Mutating a helical minibinder against a Flavobacteriaceae GLPGLI family protein

The binder covers a broad surface on a GLPGLI family protein from Flavobacteriaceae. Helices of the target supply most of the methionine and aromatic side chains on this surface, while the strands and loops around them mix aliphatic side chains with asparagines and charged groups.

Target sequence: MKNIVTFFIITLSLLLNAQKKGKVVYKVSLDKSTIEKPYENPENTEAKNEALEMLHESQPVEAYLVFNDSVSLYYVEEKVEIPRWDNDNGVVNITPSGINMSWYMAGSANLYYSDWTRNYNISTSEVVGTRKRIKKEPILWDITEETKTINGYLCYKAILTAKENRIAWFTKEIPLPHGPRGFNGLPGLVLEFQNNKYTYLAKSIELDHYEAEEIEEPLEGDIITEEDYRKWANGFWSDEGN

Starting binder, with 78 residues and three helices: MDDFWDAVYSILDHVYKYVSEEKPSKPSSKERLEFLLVIIGALAFLKGIYPEYEEEIDELLKKAIEKFDKAQEEENKK

Structure prediction before any mutation:
Amino acid sequence: MKNIVTFFIITLSLLLNAQKKGKVVYKVSLDKSTIEKPYENPENTEAKNEALEMLHESQPVEAYLVFNDSVSLYYVEEKVEIPRWDNDNGVVNITPSGINMSWYMAGSANLYYSDWTRNYNISTSEVVGTRKRIKKEPILWDITEETKTINGYLCYKAILTAKENRIAWFTKEIPLPHGPRGFNGLPGLVLEFQNNKYTYLAKSIELDHYEAEEIEEPLEGDIITEEDYRKWANGFWSDEGN
Amino acid sequence: MDDFWDAVYSILDHVYKYVSEEKPSKPSSKERLEFLLVIIGALAFLKGIYPEYEEEIDELLKKAIEKFDKAQEEENKK
């Protein structure tokens, strides 16, 4: 009896520690059938055909969430280059068909850092060579009773308040308020996020992953609000030689 | 959380860096025309993803097209 109780206590302690840190690999993909419906008109223009080719060429990407009991860092797998070639005296040609829109929907080169113990959520962004840290406001969710199983975890559906097409599925079995690309703040780990056009889906979950032992907070760039970010970034559209 | 604006600015920054950081000199008017076409194409694509942002996207498209027309006029004057 003592040995059984000791084993249970040790096993439970190991499980609790394993559930407090880890790494999630998300597959980020476009829902091509939903996106391409507006383009199915048989009288297509050349621009519409190029948009459809861009959709076809946009392969899924992987993104990563490393987390512990207080913080998380989310980032996308290595940058996909914009396809280009030189022609006529070195003029660069870029086509829409070479752009991977899945990479942009996943978060591009931005980092997404969260420390729920400080109510601190930021994303990094670089616009016209200037790096900022954009402070994100907490997300309000409407948690429902609808459930499904993802990778063996029981998940609950949550809907982003006032945005019915933004749906997260989170598991209480990993009771940390983490999620992909700042879609967090639920009472469990987000394993799926969707808006009918693209989906983040947990491909694998590794508890006690070594990358989760040291998670570096991004410190480069001034902290600004989302509203200040929009004002600052809209300067790109000025007539100042863009 | 405004995932639309993050996507817009990431596209603009990525394309702009490709023009300005990978070349030792300011892009020519012809190079700007080609990058503006990519931006216009990407914005048109985003209308399929974010139809609720149609007004914002159309405003950005209008600005990108205006920049395109100015760059085309400069190229035609050569």
């Amino acid at each position: 009896m003592k040995n059984i109780v000791t084993f249970f206590i040790i096993t439970l302690s190991l499980l609790l520690n394993a559930q407090k840190k880890g790494k999630v690999v998300y597959k980020v993909s476009l829902d091509k059938s939903t996106i391409e419906k507006p383009y199915e008109n048989p009288e297509n223009t050349e621009a519409k055909n190029e948009a459809l080719e861009m959709l076809h060429e946009s392969q899924p990407v992987e993104a990563y969430l490393v987390f512990n009991d207080s913080v998380s860092l989310y980032y996308v797998e290595e940058k996909v280059e914009i396809p280009r070639w030189d022609n006529d005296n070195g003029v660069v040609n870029i086509t829409p068909s070479g752009i991977n829109m899945s990479w942009y929907m996943a978060g591009s080169a931005n980092l997404y850092y969260s420390d729920w113990t400080r109510n601190y959520n930021i994303s990094t962004s670089e616009v016209v060579g200037t790096r900022k840290r954009i402070k994100k406001e907490p997300i309000l969710w409407d948690i429902t009773e609808e459930t499904k199983t993802i990778n063996g975890y029981l998940c609950y559906k949550a809907i982003l308040t006032a945005k019915e097409n933004r749906i997260a599925w989170f598991t209480k079995e990993i009771p940390l308020p983490h999620g992909p690309r700042g879609f967090n703040g639920l009472p469990g780990l987000v394993l799926e996020f969707q808006n009918n056009k693209y989906t983040y889906l947990a491909k694998s979950i590794e508890l006690d992953h070594y990358e989760a032992e040291e998670i570096e907070e991004p410190l480069e760039g001034d902290i600004i609000t989302e509203e200040d970010y929009r004002k600052w970034a809209n300067g790109f559209w000025s007539d100042e030689g863009n | 959380m405004d995932d639309f604006w993050d996507a817009v600015y990431s596209i603009l920054d990525h394309v702009y860096k490709y023009v300005s950081e990978e070349k030792p000199s300011k892009p020519s008017s012809k190079e700007r025309l080609e990058f503006l076409l990519v931006i216009i194409g990407a914005l048109a694509f985003l209308k399929g993803i974010y139809p609720e942002y149609e007004e914002e996207i159309d405003e950005l498209l209008k600005k990108a097209i205006e920049k395109f027309d100015k760059a085309q006029e400069e190229e035609n004057k050569k």

Every structure and effect described here comes from computer prediction, not from measurement. Each variant mutates the binder and is compared with the parent sequence, the best design up to that point.

1. Y16F scores about level with the parent sequence and is not kept. In helix 1 of the binder, Y16 lies against target V128 and F236. Phenylalanine stays on target V128 and meets W237 instead of F236, while binder K63 and K67 lose contact with that tryptophan. The tyrosine hydroxyl appears dispensable on this nonpolar patch.

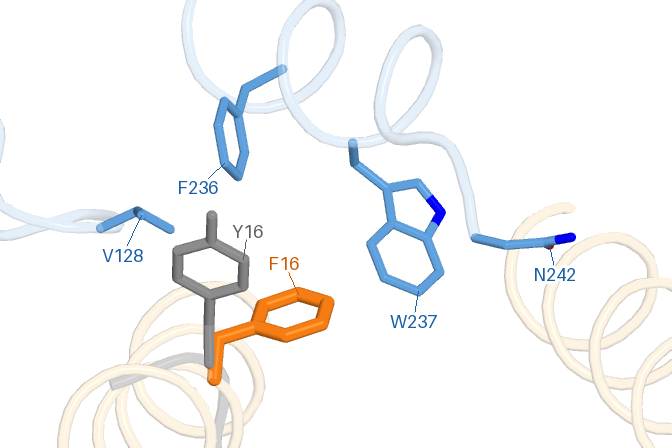
Binder mutation Y16F, with the old side chain in gray, the new one in orange, and target V128, F236, W237 and N242 in blue. Dashes in these pictures mark polar contacts in a single prediction; a bond that most other predictions lack is treated as absent in the text.

2. H14I+I49L+Y50V scores far below the parent sequence. In the parent, binder H14 in helix 1 rests on target I82, W103 and Y104 and hydrogen bonds to Y104. Binder I49 in helix 2 sits among target I35, M105, K197 and Y198, and binder Y50, in the following loop, hydrogen bonds to target Y198. The variant cannot be placed reliably on the target, so its contacts are unknown, and no one mutation can be blamed.

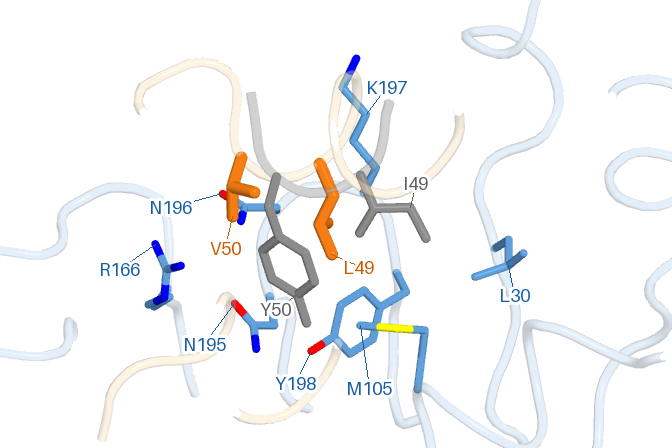
Binder mutations I49L and Y50V, with target residues including M105, N195, K197 and Y198.

3. I49W makes predicted binding much weaker. The prediction settles on no dependable arrangement of the complex, leaving no new contacts to inspect. A likely explanation is that the space bounded by target I35, M105, K197 and Y198 fits isoleucine but cannot take a large, rigid indole.

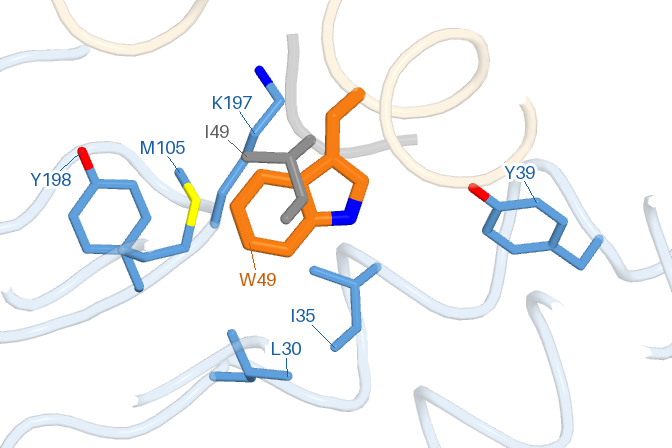
Binder mutation I49W, with target L30, I35, Y39, M105, K197 and Y198.

4. W5A+H14I+Y50F underperforms the parent sequence in silico. The binder shifts on the target, and position 5 in helix 1 trades target R230 for Y229. Binder I14 reaches only target Y104 and cannot hydrogen bond to it through its side chain, while binder F50 meets target M105 but lacks the hydroxyl that bonded to Y198. Losing these directional contacts may loosen the fit, although the three effects cannot be separated.

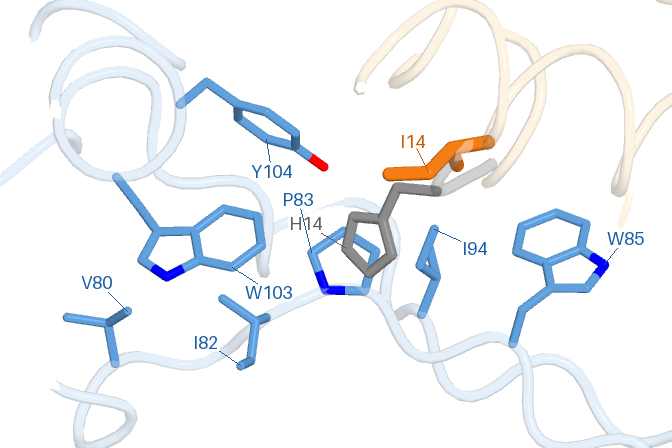
Binder mutation H14I, with target residues including I82, W103 and Y104.

5. L33I leaves predicted binding essentially unchanged, and the starting design remains the parent sequence. Neither side chain at this helix 2 position makes a lasting contact with the target, which probably explains the tolerance. New contacts elsewhere, from binder F45 to target L30 and binder L46 to target M105, bring no evident gain.

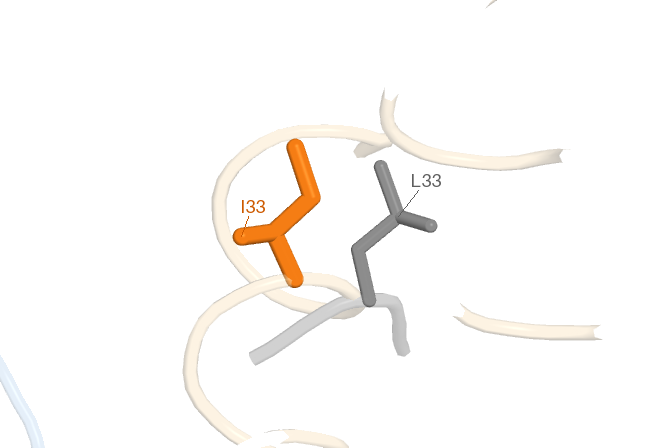
Binder mutation L33I, with no target residue near enough to be drawn.

6. Y16D+I49T+Y50Q is predicted to destabilize the complex. Binder D16 only grazes target V128 and F236, and binder T49 gives up the nonpolar contacts of isoleucine for a backbone hydrogen bond to target N196. Binder Q50 bonds to target R166 and N195 in place of Y198. The new polar contacts seem not to repay the lost hydrophobic burial, though the share of each mutation is unknown.

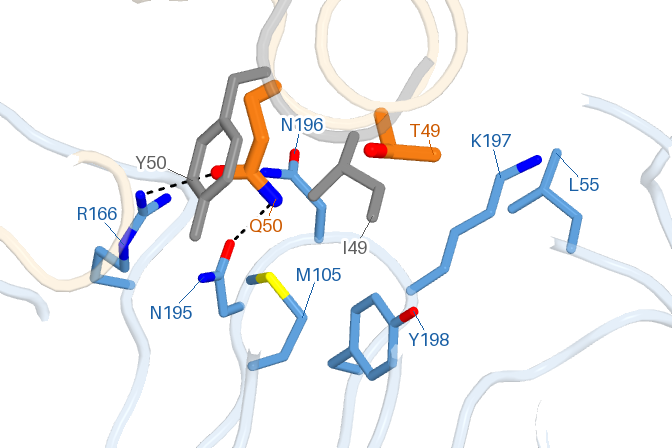
Binder mutations I49T and Y50Q, with target residues including M105, R166, N195, N196 and Y198.

7. F45A scores above the parent sequence and is carried forward. In helix 2, phenylalanine and alanine both contact target M54, L55 and M101. Nearby, binder I49 leaves target I35 and K197 for L55, and binder E52 gains a hydrogen bond to target N196. Since a methyl group reaches the same partners, the ring may have been too bulky, and removing it may let the helix seat better.

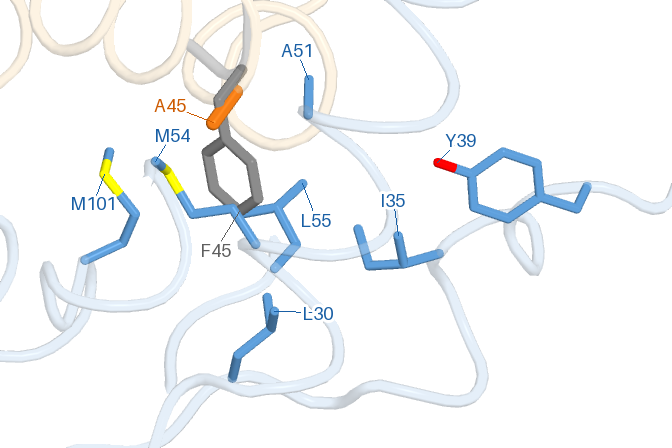
Binder mutation F45A, with target residues including M54, L55 and M101.

8. With I11N, predicted binding is far weaker than for the new parent sequence. This helix 1 position contacts target Y104 before and after, but binder A45 loses target M101. That small change in contacts hardly accounts for so large a drop. The cost plausibly comes from taking an amide out of water and setting it against a nonpolar surface.

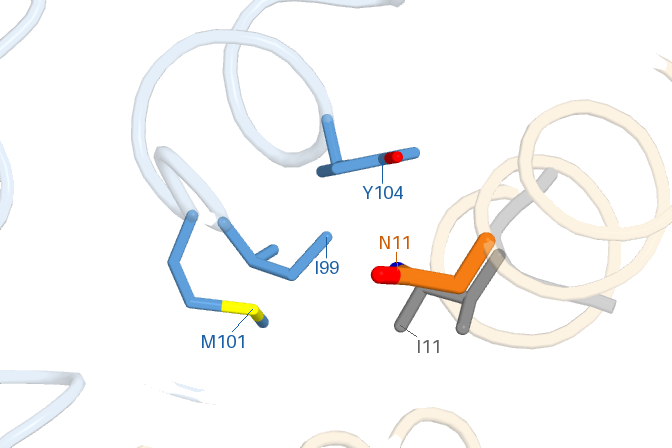
Binder mutation I11N, with target I99, M101 and Y104.

9. E74Q performs on a par with the parent sequence and is not retained. Position 74 lies toward the end of helix 3, where neither residue holds a steady contact with the target. Its negative charge seems unimportant to the interface.

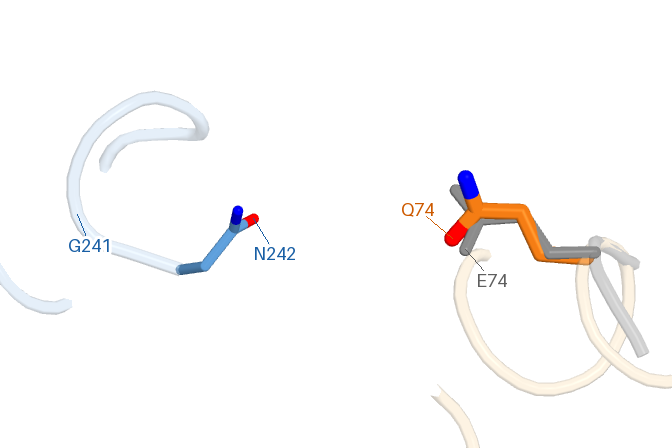
Binder mutation E74Q, with target G241 and N242.

10. E74M has no appreciable effect on predicted binding, so glutamate stays. Methionine likewise finds no lasting partner on the target. Elsewhere, binder Y18 picks up target W85 and binder Y9 loses a hydrogen bond to target N234, with no net consequence.

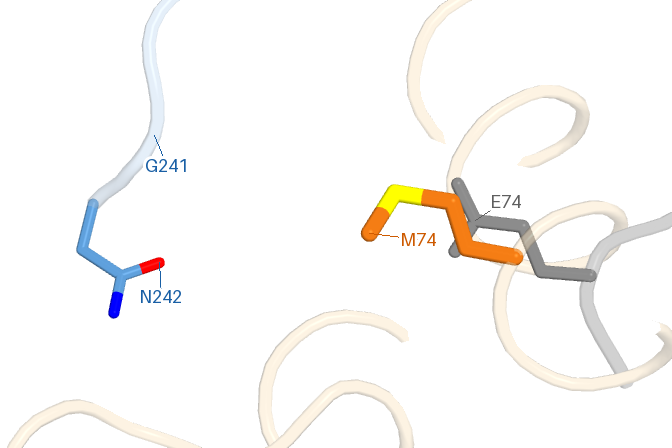
Binder mutation E74M, with target G241 and N242.

11. D6E+A44Y+G48V outperforms the parent sequence in silico, and all three mutations join F45A in the new parent. In helix 1, binder D6 forms a salt bridge with target K136. Glutamate, longer by one methylene, keeps that bridge, adds one to target R181 and hydrogen bonds to target Y112 and S123. In helix 2, where binder A44 and G48 scarcely reach the target, Y44 now rests on target A47 and V48 fits against target I35 and L55. Both the longer polar reach and the added nonpolar contact could help, but no variant isolates either.

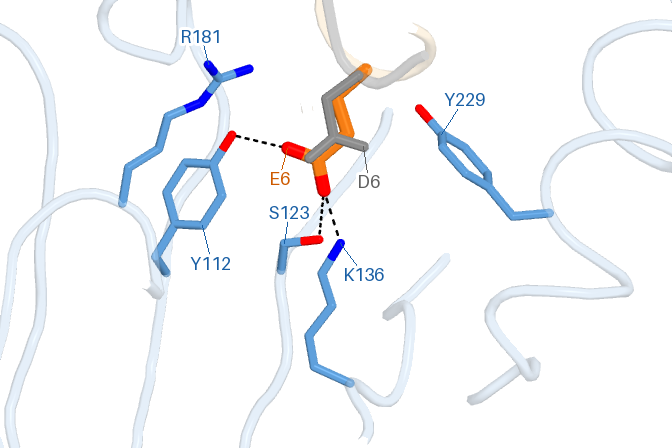
Binder mutation D6E, with target Y112, S123, K136, R181 and Y229.

12. M1S+A7P+G41K scores below the updated parent sequence. At the binder's N terminus, serine keeps a backbone hydrogen bond to target E226 but loses methionine's packing against target K136, E226 and Y229. Binder positions 7 and 41, previously just brushing the target, now engage it: P7 meets target Y104 and M105, and K41 meets target E50 and M54 and bonds to the backbone of S97. These added contacts do not explain the decline. Proline may strain helix 1, or lysine may crowd helix 2 beside a largely nonpolar surface.

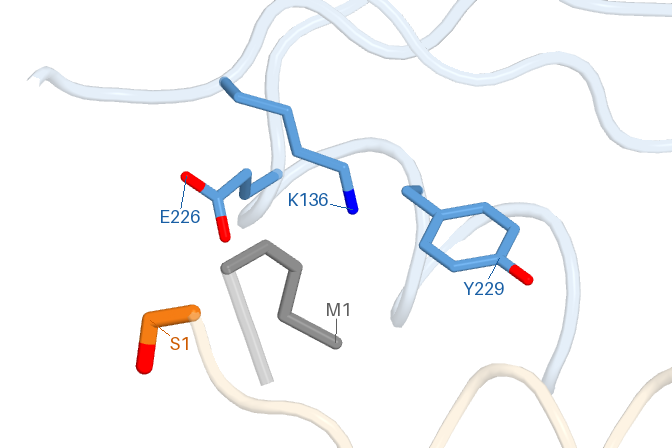
Binder mutation M1S, with target K136, E226 and Y229.

13. D13S roughly ties with the parent sequence and is not adopted. In helix 1, aspartate lies against target V127 and hydrogen bonds to the backbone of V128, whereas serine bonds to the backbone of target E126. Either short polar side chain appears able to engage this stretch of main chain.

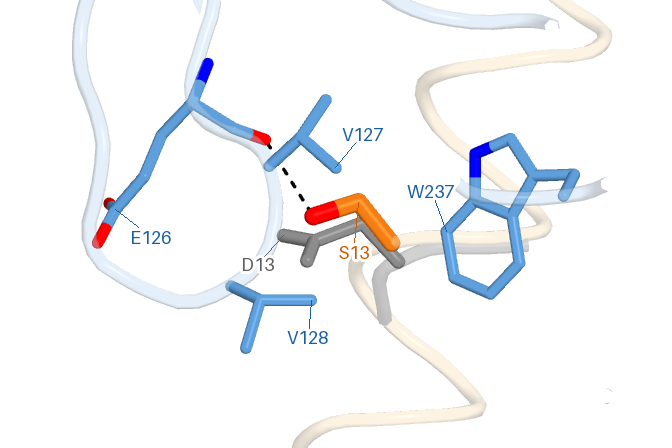
Binder mutation D13S, with target E126, V127, V128 and W237.

14. M1N is predicted neither to stabilize nor to destabilize the complex, and methionine stays. Asparagine preserves the backbone hydrogen bond to target E226 and exchanges methionine's other contacts for target F183 and a bond to the backbone of R181. The binder's terminus seems flexible enough to find alternative partners.

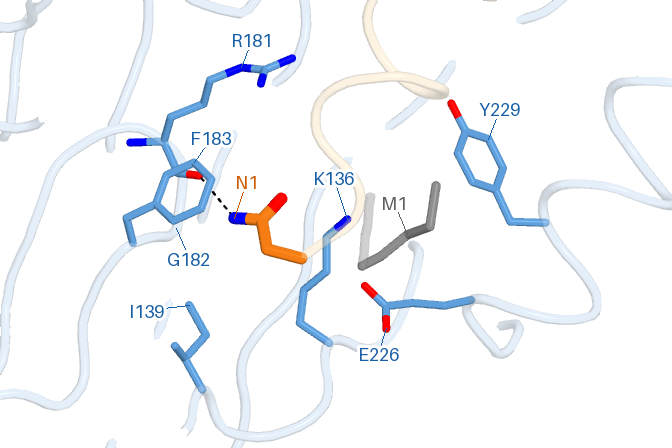
Binder mutation M1N, with target residues including K136, R181, F183, E226 and Y229.

15. Predicted binding is weaker for M1K+Y9V+F35L. Binder K1 only skims target P138 and E226. In helix 1, V9 keeps target Y229 and A233 and adds V127, but loses tyrosine's contacts with target R230 and N234, including the hydrogen bond to the latter. In helix 2, F35 lies against target W237, whereas L35 makes only faint contact with target I94. Removing the aromatic rings may be costly, but the lysine could also contribute.

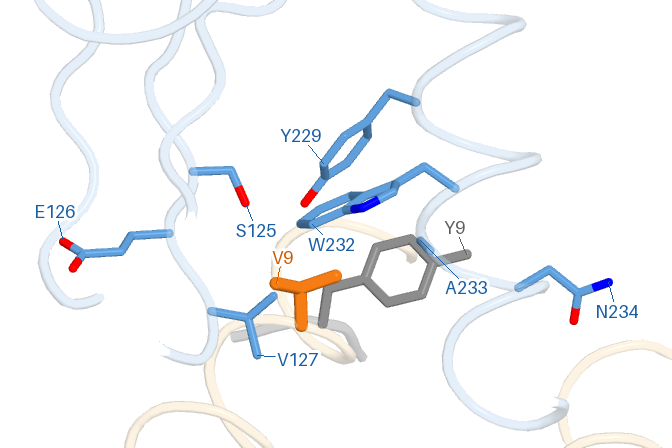
Binder mutation Y9V, with target residues including V127, Y229, A233 and N234.

16. D3E scores about the same as the parent sequence, which is retained. At the start of helix 1, both acids form a salt bridge with target R166 and contact F183. Glutamate still touches target R181 and N195, though without aspartate's hydrogen bonds to them. The charge pair may matter more here than side chain length.

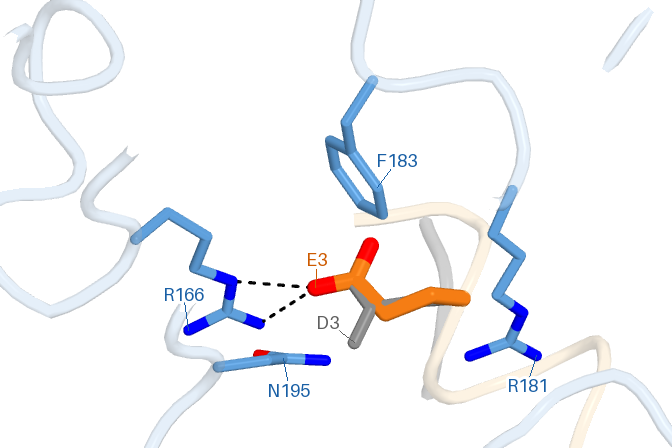
Binder mutation D3E, with target R166, R181, F183 and N195.

17. I11E+D13Y+V38T underperforms by a wide margin in silico. Binder E11 keeps target Y104 but loses M101, and nearby binder H14 loses its contact with target I82 and its hydrogen bond to Y104. Binder Y13 bonds to target E126 instead of the V128 backbone. In helix 2, T38 retains target I99 but not I94 or T95. A charge at position 11 is a plausible culprit, given the result for I11N, although this variant does not isolate it.

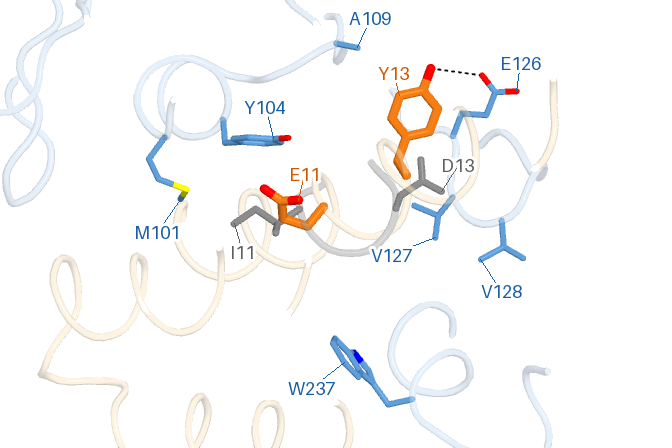
Binder mutations D13Y and I11E, with target residues including M101, Y104, E126, V127 and V128.

The best design is variant 11, which carries D6E+A44Y+F45A+G48V relative to the start. It scores far above the starting binder, and its interface is predicted with confidence.

Final sequence: MDDFWEAVYSILDHVYKYVSEEKPSKPSSKERLEFLLVIIGALYALKVIYPEYEEEIDELLKKAIEKFDKAQEEENKK

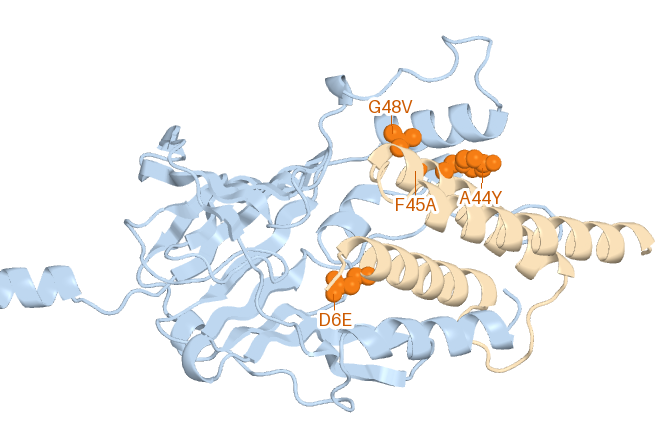
The whole final complex, with the target in pale blue, the binder in pale orange and the side chains that differ from the start as orange spheres.

The predictions favor a binder that covers the target's nonpolar patch around L55, M101, Y104 and M105 with hydrophobic side chains of modest size. Single mutations give the clearest evidence: isoleucine is preferred to asparagine at binder position 11, alanine to phenylalanine at 45, and isoleucine to tryptophan at 49. Binder V48 and Y44 extend this coverage, and E6 reaches target K136, R181, Y112 and S123, but these three are supported only as a set.

Around that patch, the predictions favor keeping rings that both pack and hydrogen bond, namely binder Y9, H14 and Y50, though this rests on combined mutations. They accept either acid at binder position 3 opposite target R166, aspartate or serine at 13, and tyrosine or phenylalanine at 16, while positions 33 and 74 tolerate the replacements tried. The main things to avoid are polar or charged groups at binder position 11 and bulky aromatics at 45 and 49. With less certainty, the predictions also disfavor proline within helix 1 and polar replacements for the nonpolar contacts at binder positions 16, 38 and 49.